Designing a minibinder against an Acidobacteriota PD(D/E)XK endonuclease domain

The target is a PD(D/E)XK endonuclease domain-containing protein from an Acidobacteriota bacterium.

Target sequence: MTTRDFKLWGKFGARRMKGINFHPKRCGEIAELAFSFKACGMGFVVSKPYGDSAAYDFVVGAKKHLRRVQVKSTSSPGFGRYNVGAQHFHGRGAHAYTREEIDFVVAYIVPRNIWYVVPIKALLKKKHMQLYPDGSRWGGKYEKYCEAWHLLA

Starting binder: SLEEDVRKGLRIARSLAKEYGMEDELRKGLEAAQSWLDAGSKQDLDDATILIMIMFKKIEERMKQ

Co-folded model of the target and the binder:
Amino acid sequence: MTTRDFKLWGKFGARRMKGINFHPKRCGEIAELAFSFKACGMGFVVSKPYGDSAAYDFVVGAKKHLRRVQVKSTSSPGFGRYNVGAQHFHGRGAHAYTREEIDFVVAYIVPRNIWYVVPIKALLKKKHMQLYPDGSRWGGKYEKYCEAWHLLA
Amino acid sequence: SLEEDVRKGLRIARSLAKEYGMEDELRKGLEAAQSWLDAGSKQDLDDATILIMIMFKKIEERMKQ
């Protein structure tokens, strides 16, 4: 395979993605896979909990720490921003995550390939977060967490 | 066809993952994209396209190192 073939298919894929309806059923699986590529490439040890009862998708191992990570994704901009859910569903409805459940929400903006690494303390009692990868005149609350992978170390 | 285009993208991703030492890093993604290509619905092929593009971005980053 040549560099030309890679570039040509990349252009096809980018054009194709503009017409793809990013519907949610597989978006979670894609986001989790993308997280695993990113985290493993950065040298973290990535583990998944057995079963499906945990509030987090991954345990991420650094030298001295284990971090419980929930991965969330979004693909649809609205009015120059992205809204990402920071809630989970159990019992009788949707709930904000707690310090007892997770350590981080890691948000992926799929069409932009941009990550936000957000500690749970920045999300207490929040069910959503607004992300501004293109900037905002008044600054976004979470913009300091853009690509903040050092926080998982 | 879309199926043929997706199959070609996956072959390119596999070849470059091998060339740049990324086979283990991308293994689950390559397997998932293959599974969706085999399923072959329009939605499956669209999902595979997204995943292949994500893997292409990782490969591109490695190529620049």
């Amino acid at each position: 395979m040549t560099t030309r073939d890679f570039k040509l298919w990349g252009k096809f894929g980018a054009r194709r993605m503009k017409g793809i309806n990013f519907h949610p059923k597989r978006c979670g699986e894609i986001a989790e896979l993308a997280f695993s590529f990113k985290a493993c490439g950065m040298g973290f040890v990535v583990s998944k909990p057995y079963g499906d009862s945990a509030a987090y998708d991954f345990v991420v191992g650094a030298k001295k720490h284990l971090r419980r990570v929930q991965v969330k994704s979004t693909s649809s901009p609205g009015f120059g921003r992205y809204n990402v859910g920071a809630q989970h569903f159990h019992g009788r409805g949707a709930h904000a995550y707690t310090r007892e459940e997770i350590d981080f929400v890691v948000a992926y903006i799929v069409p932009r390939n941009i990550w936000y690494v957000v500690p749970i303390k920045a999300l207490l009692k929040k069910k959503h977060m607004q992300l501004y990868p293109d900037g905002s005149r008044w600054g976004g609350k979470y913009e300091k967490y853009c690509e903040a992978w050092h926080l998982l170390a | 066809s879309l199926e043929e285009d997706v199959r070609k993208g996956l072959r390119i991703a596999r070849s470059l993952a091998k060339e740049y030492g990324m086979e283990d890093e991308l293994r689950k993604g390559l397997e998932a994209a293959q599974s969706w290509l085999d399923a072959g619905s329009k939605q499956d092929l669209d999902d595979a396209t997204i995943l292949i593009m994500i893997m292409f971005k990782k490969i591109e980053e490695r190529m620049k190192q």

Every structure here, and every gain, loss or tie in binding, is a computed estimate rather than a measurement.

1. D46A/L51I in the binder: likely a poorer binder than the running best, which is the starting design. In helix 3, A46 keeps the contact with target I20 but cannot form the aspartate's salt bridge to target R16. I51 meets target L33 and F37 just as the leucine does. The lost charge pair or the different branching at 51 could be responsible, and this design cannot separate them.

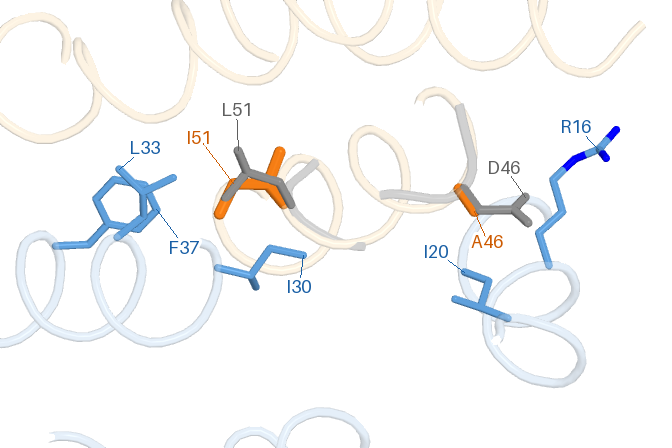
D46A/L51I near target R16, I20, L33 and F37, with old side chains in gray, new ones in orange and target residues in blue. Only one of the repeated predictions is pictured each time, with dashes for its possible hydrogen bonds; some don't hold up in repeat predictions, and the text doesn't count them.

2. R11H/W36F appears to have no effect on predicted binding. In helix 1, the histidine gives up the arginine's contact with target M1. In helix 2, F36 covers target R26, E29 and I30 as the tryptophan does, so a smaller aromatic ring seems adequate.

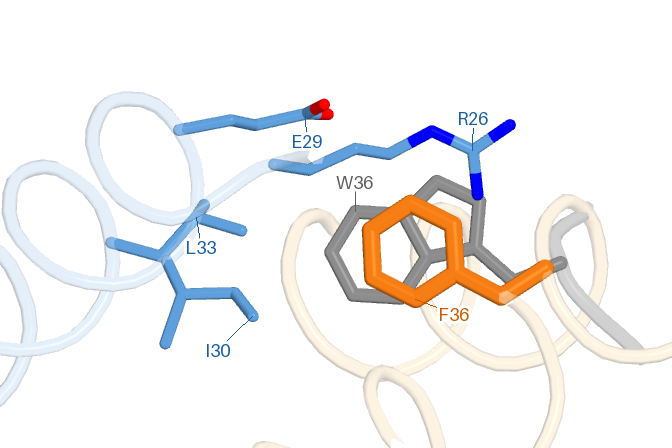
W36F beside target R26, E29, I30 and L33.

3. The D46N variant is expected to bind on par with the running best. The salt bridge to target R16 becomes a hydrogen bond, and the contact with target I20 remains. A neutral polar group can evidently stand in for the charge.

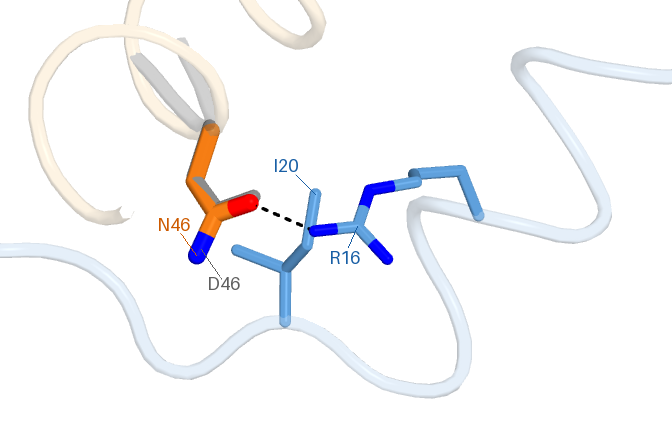
D46N with target R16 and I20.

4. With Q43E, predicted binding stays put. The glutamine in helix 3 only grazes target N21, while the glutamate rests against target K25. The charges are complementary, but no salt bridge appears, which may be why nothing is gained.

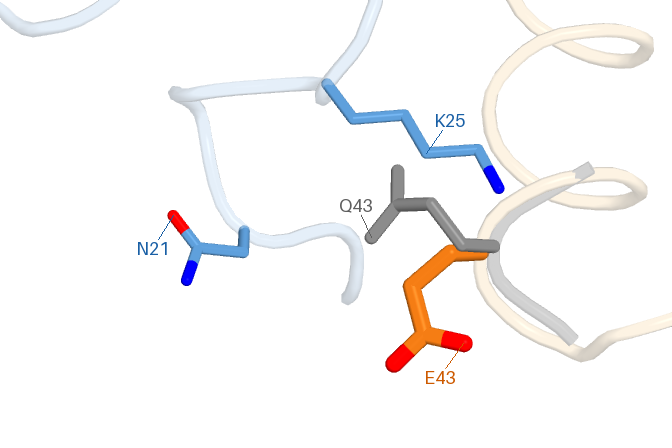
Q43E with target N21 and K25.

5. F56K in the binder: likely on par with the running best. The helix 3 phenylalanine lies against target F6, W9 and G10. Lysine leaves F6 but stays against W9 and hydrogen-bonds to the backbone of W9 and G10. Binder A13 and L16 move onto target W9 as binder D5 and K8 let go, so the gains plausibly offset the losses.

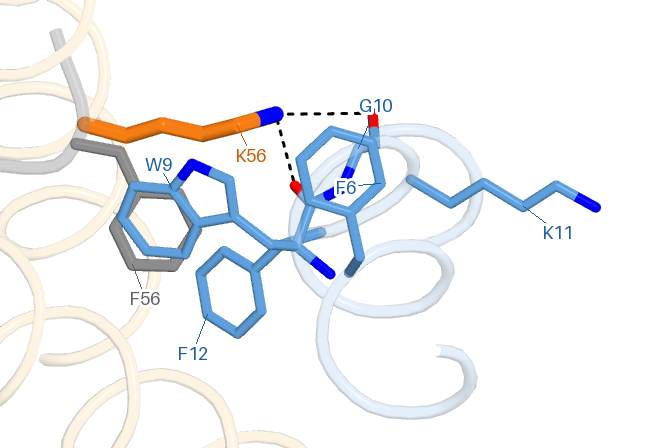
F56K near target F6, W9 and G10.

6. K58Q appears to improve modelled binding. The helix 3 lysine touches target F37 but puts its positive charge close to target K38. Glutamine keeps the F37 contact and settles against K38 as well. Relief of like-charge repulsion is the most likely explanation, and K58Q becomes the running best.

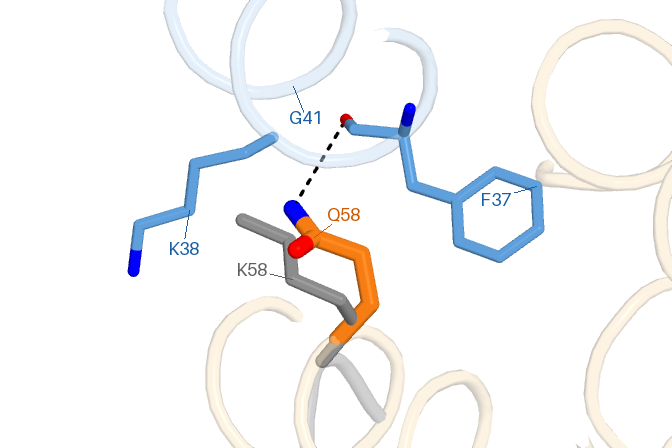
K58Q beside target F37, K38 and G41.

7. The D5E/Q43E variant is predicted to show binding on par with the running best. In helix 1, E5 repeats the aspartate's backbone hydrogen bond to target W9 and its contact with target F12. Binder residue 43 shifts from target H23 to K25. Neither glutamate adds a salt bridge, which fits the tie.

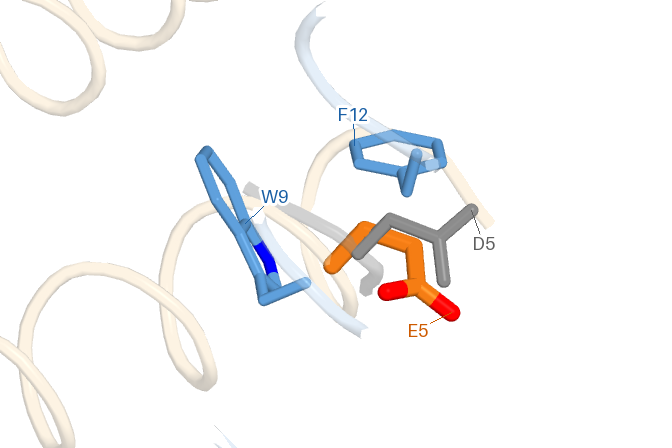
D5E next to target W9 and F12.

8. With M53F/F56M, binding is expected to hold steady. The methionine at 53, in helix 3, stretches across target W9, G10, G13, A14 and M17, whereas phenylalanine reaches only G13 and M17. M56 retains target F6 and W9. Binder D5 swaps its hydrogen bond to target W9 for a salt bridge to R16, which may help offset the thinner packing.

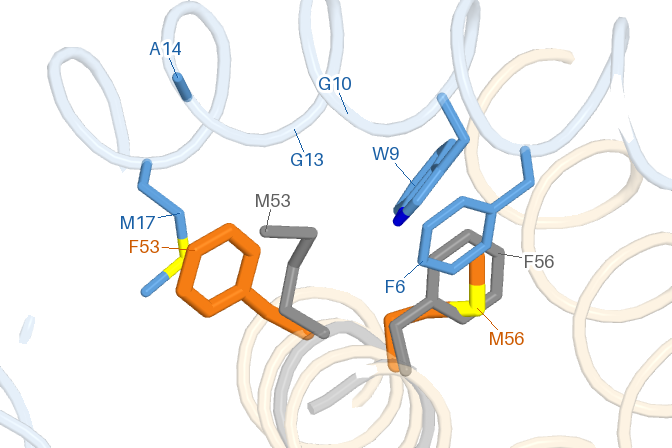
M53F/F56M along target F6, W9, G10, G13, A14 and M17.

9. L26A/K57R in the binder: likely level with the running best. A26 in helix 2 still touches target F37. In helix 3, the lysine only brushes target N113, while arginine rests against it and hydrogen-bonds to target Y108 and the V110 backbone. Binder M22 and E25 move onto target F37, but binder L51 and I54 lose it, perhaps cancelling any benefit.

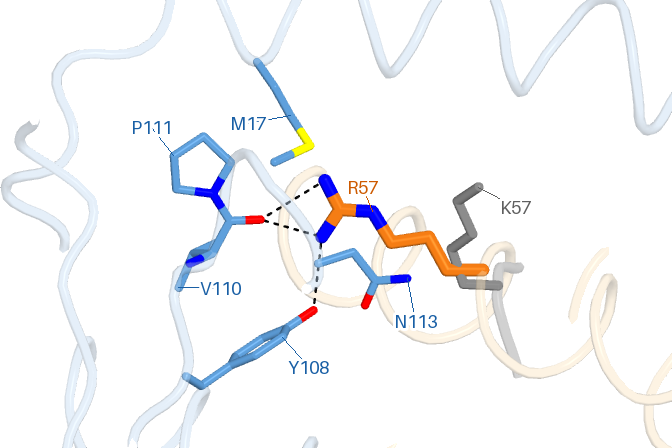
K57R near target Y108, V110 and N113.

10. I59N appears to impair predicted binding. The isoleucine, late in helix 3, leans on target F6, while asparagine finds no steady partner. Binder E60 loses F6 too, and binder F56 loses target G10. The previous design drops the I59 contact without a net penalty, so the cost may come from a polar residue of low helix propensity unsettling this end of the helix.

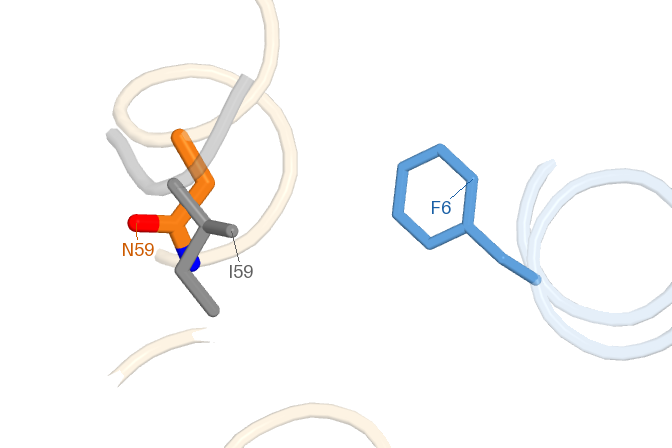
I59N beside target F6.

11. The I12L variant is expected to bind about as well as the running best. Leucine in helix 1 keeps target M1, D5 and W9 but no longer reaches F6, and binder I59 slips off F6 as well. Either aliphatic shape seems sufficient here.

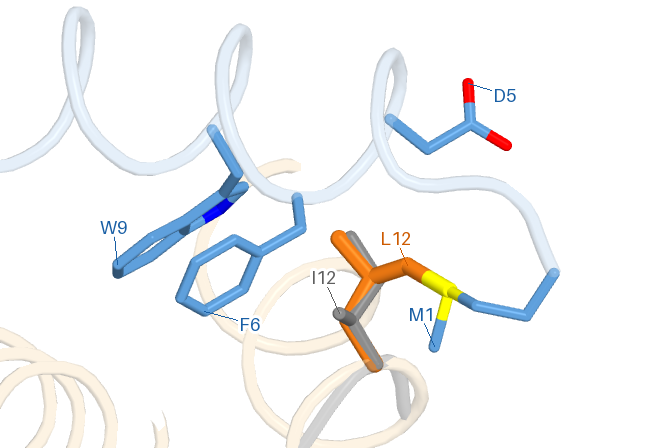
I12L among target M1, D5, F6 and W9.

12. With D5F, modelled binding stays where it is. The backbone hydrogen bond to target W9 survives, and the ring spreads beyond target F12 to W9, G13 and R16. Meanwhile binder D46 and T49 lose their hold on target R16, and binder K42 no longer sits near its charge. The ring seems to replace interactions more than add to them.

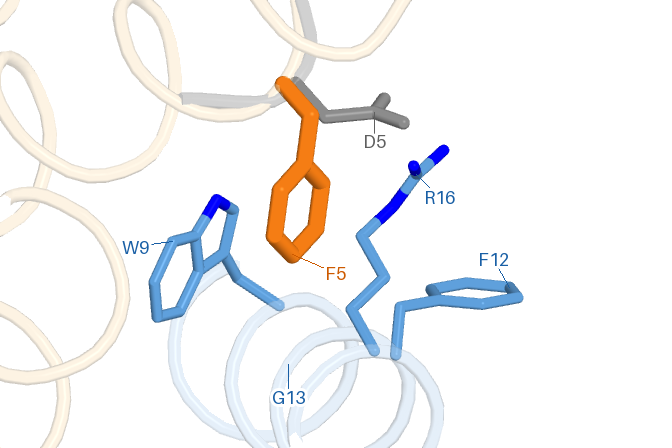
D5F against target W9, F12, G13 and R16.

13. M53N/M55L in the binder: likely on par with the running best. N53 gives up target G10, G13 and A14, but stays against W9 and M17 and hydrogen-bonds to W9. L55 takes over the methionine's contact with target F37. The new polar bonds, including one from binder Q43 to target N21, may make up for the lost coverage.

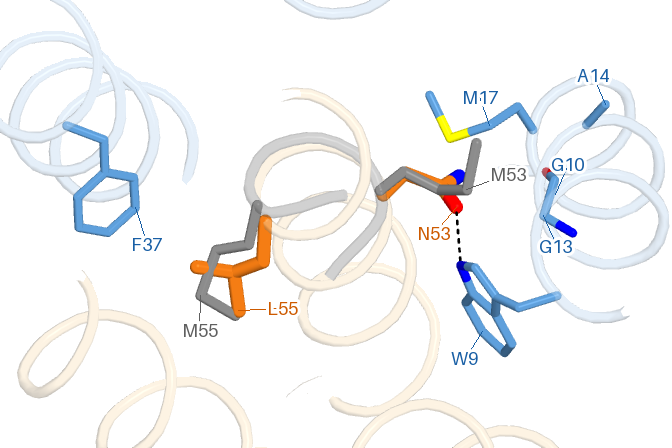
M53N/M55L with target W9, G10, G13, A14, M17 and F37.

14. I54V/Q58M appears to leave computed binding unchanged. The shorter valine in helix 3 holds target A34 and F37 but falls short of Y108. M58 meets target F37 and K38 as glutamine does, consistent with the idea that lacking a positive charge is what counts at 58.

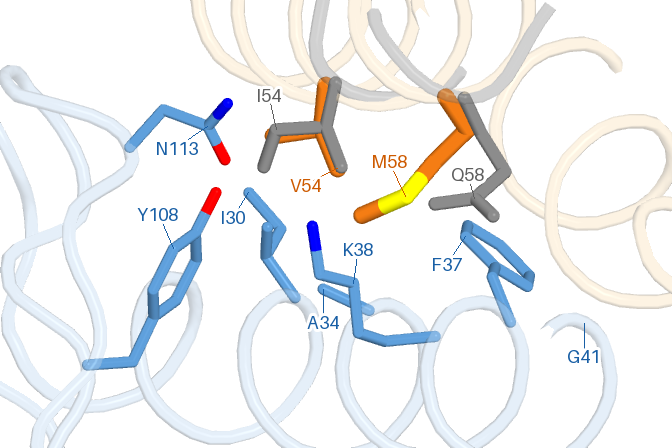
I54V/Q58M near target A34, F37, K38 and Y108.

15. The L51F variant is predicted to show weaker binding than the running best. The ring adds target I30 to the leucine's L33 and F37, yet binder I54 loses target A34, and binder I59 and E60 lose target F6. The extra bulk may be levering the rest of helix 3 out of place. Leucine looks the best fit, although L51I is only tested alongside D46A.

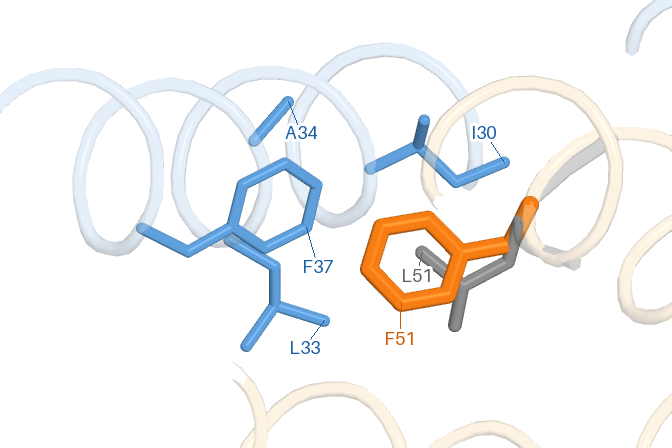
L51F against target I30, L33, A34 and F37.

16. With E25L/T49I, predicted binding goes up. The helix 2 glutamate only skims target F37, C40 and G41, whereas leucine sits firmly on them. In helix 3, I49 keeps target R16 and trades I20 for the rings of W9 and F12. Binder K42 also gains a hydrogen bond to the backbone of target N21. Both changes put nonpolar side chains on largely nonpolar surface, which probably explains the gain, though neither is tested alone. The pair joins K58Q in the running best.

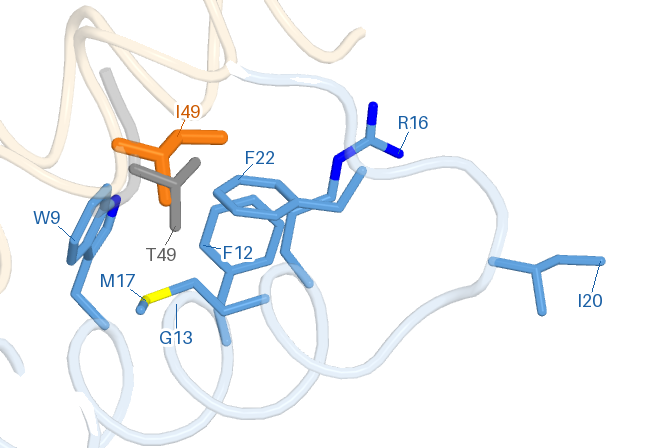
T49I near target W9, F12, R16 and I20.

17. D46Y/I50V in the binder: likely a match for the running best. D46 here forms a salt bridge to target R16, touches F22 and P24, and hydrogen-bonds to the H23 backbone, while tyrosine merely grazes R16. V50 keeps target M17 and I30 and exchanges V110 for F22 and P24, and binder Q43 picks up the H23 backbone. Neighbors seem to fill in, so the salt bridge looks dispensable in this setting.

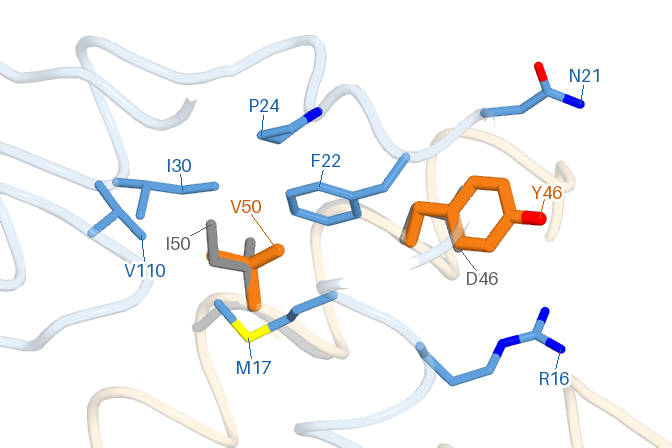
D46Y/I50V near target R16, M17, F22, P24, I30 and V110.

18. F56L appears to make no difference to modelled binding. Leucine contacts target F6 and W9 just as phenylalanine does, with some reshuffling elsewhere. Together with the lysine and methionine variants, this suggests that 56 needs no aromatic ring.

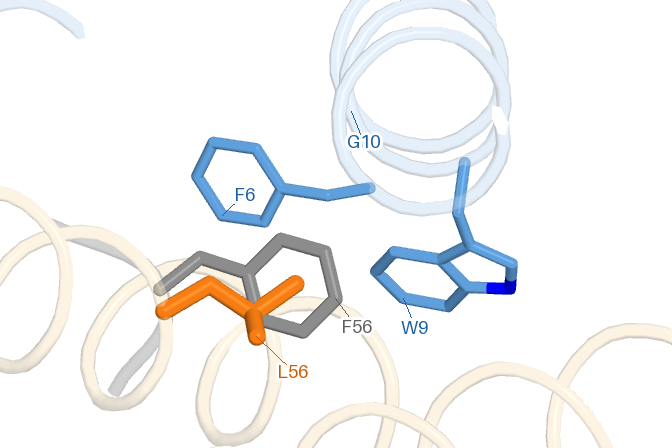
F56L beside target F6, W9 and G10.

19. The R11P variant is expected to bind more weakly than the running best. Both residues make only glancing contact with target M1, so that cannot explain it. Proline lacks the backbone NH a helix relies on and probably distorts helix 1. In keeping with that, binder D5 and K8 lose target W9, and binder I12 loses target D5, although binder D5 gains a salt bridge to target R16.

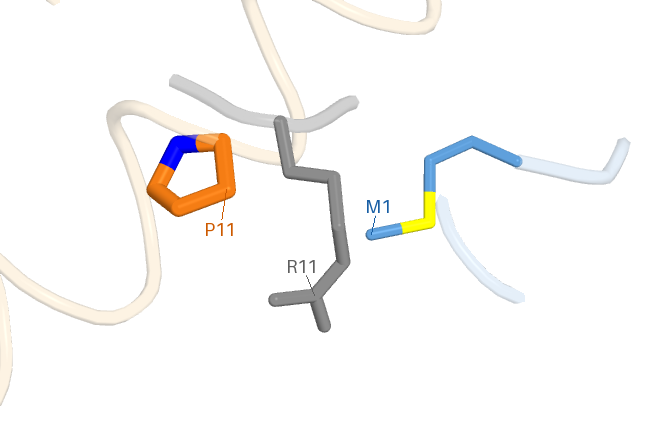
R11P near target M1.

The best design overall is E25L/T49I/K58Q, which is predicted to bind far better than the starting design and has a confidently modelled interface.

Final binder: SLEEDVRKGLRIARSLAKEYGMEDLLRKGLEAAQSWLDAGSKQDLDDAIILIMIMFKQIEERMKQ

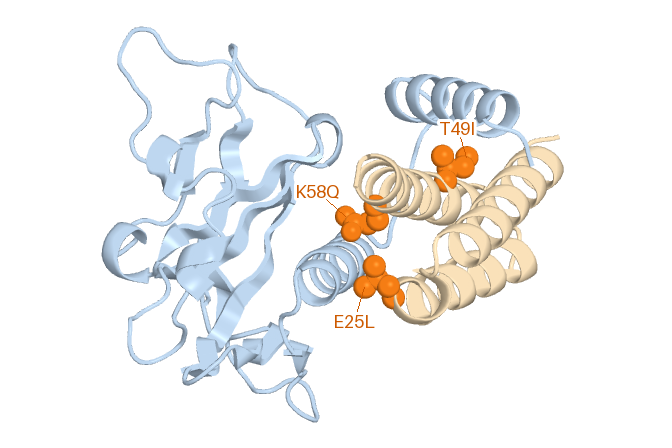
The final complex, with the target in pale blue, the binder in pale orange and the side chains that differ from the start as orange spheres.

The predictions favor a binder whose helix 3 covers two largely nonpolar regions of the target. One runs along target F6, W9, F12 and M17 and is met by binder I49, I52, M53 and F56, with I12 from helix 1. The other, around target I30, L33, A34 and F37, is met by binder I50, L51, I54 and M55, with L25, L26 and W36 from helix 2. The preferred side chains are leucine at 51, an uncharged residue at 58 beside target K38 and, as a pair, aliphatic residues at 25 and 49. Isoleucine is also favored over asparagine at 59.

At the polar edge, binder D44, D46 and D47 pair with target K25, R16 and R26, though 46 also accepts asparagine, or tyrosine alongside I50V. Binder positions 5, 53 and 56 tolerate quite different side chains, and extra contacts alone do not guarantee a predicted gain. The models argue against a positive charge at 58, a bulky ring at 51, the D46A/L51I combination, and residues that suit a helix poorly at 11 or 59.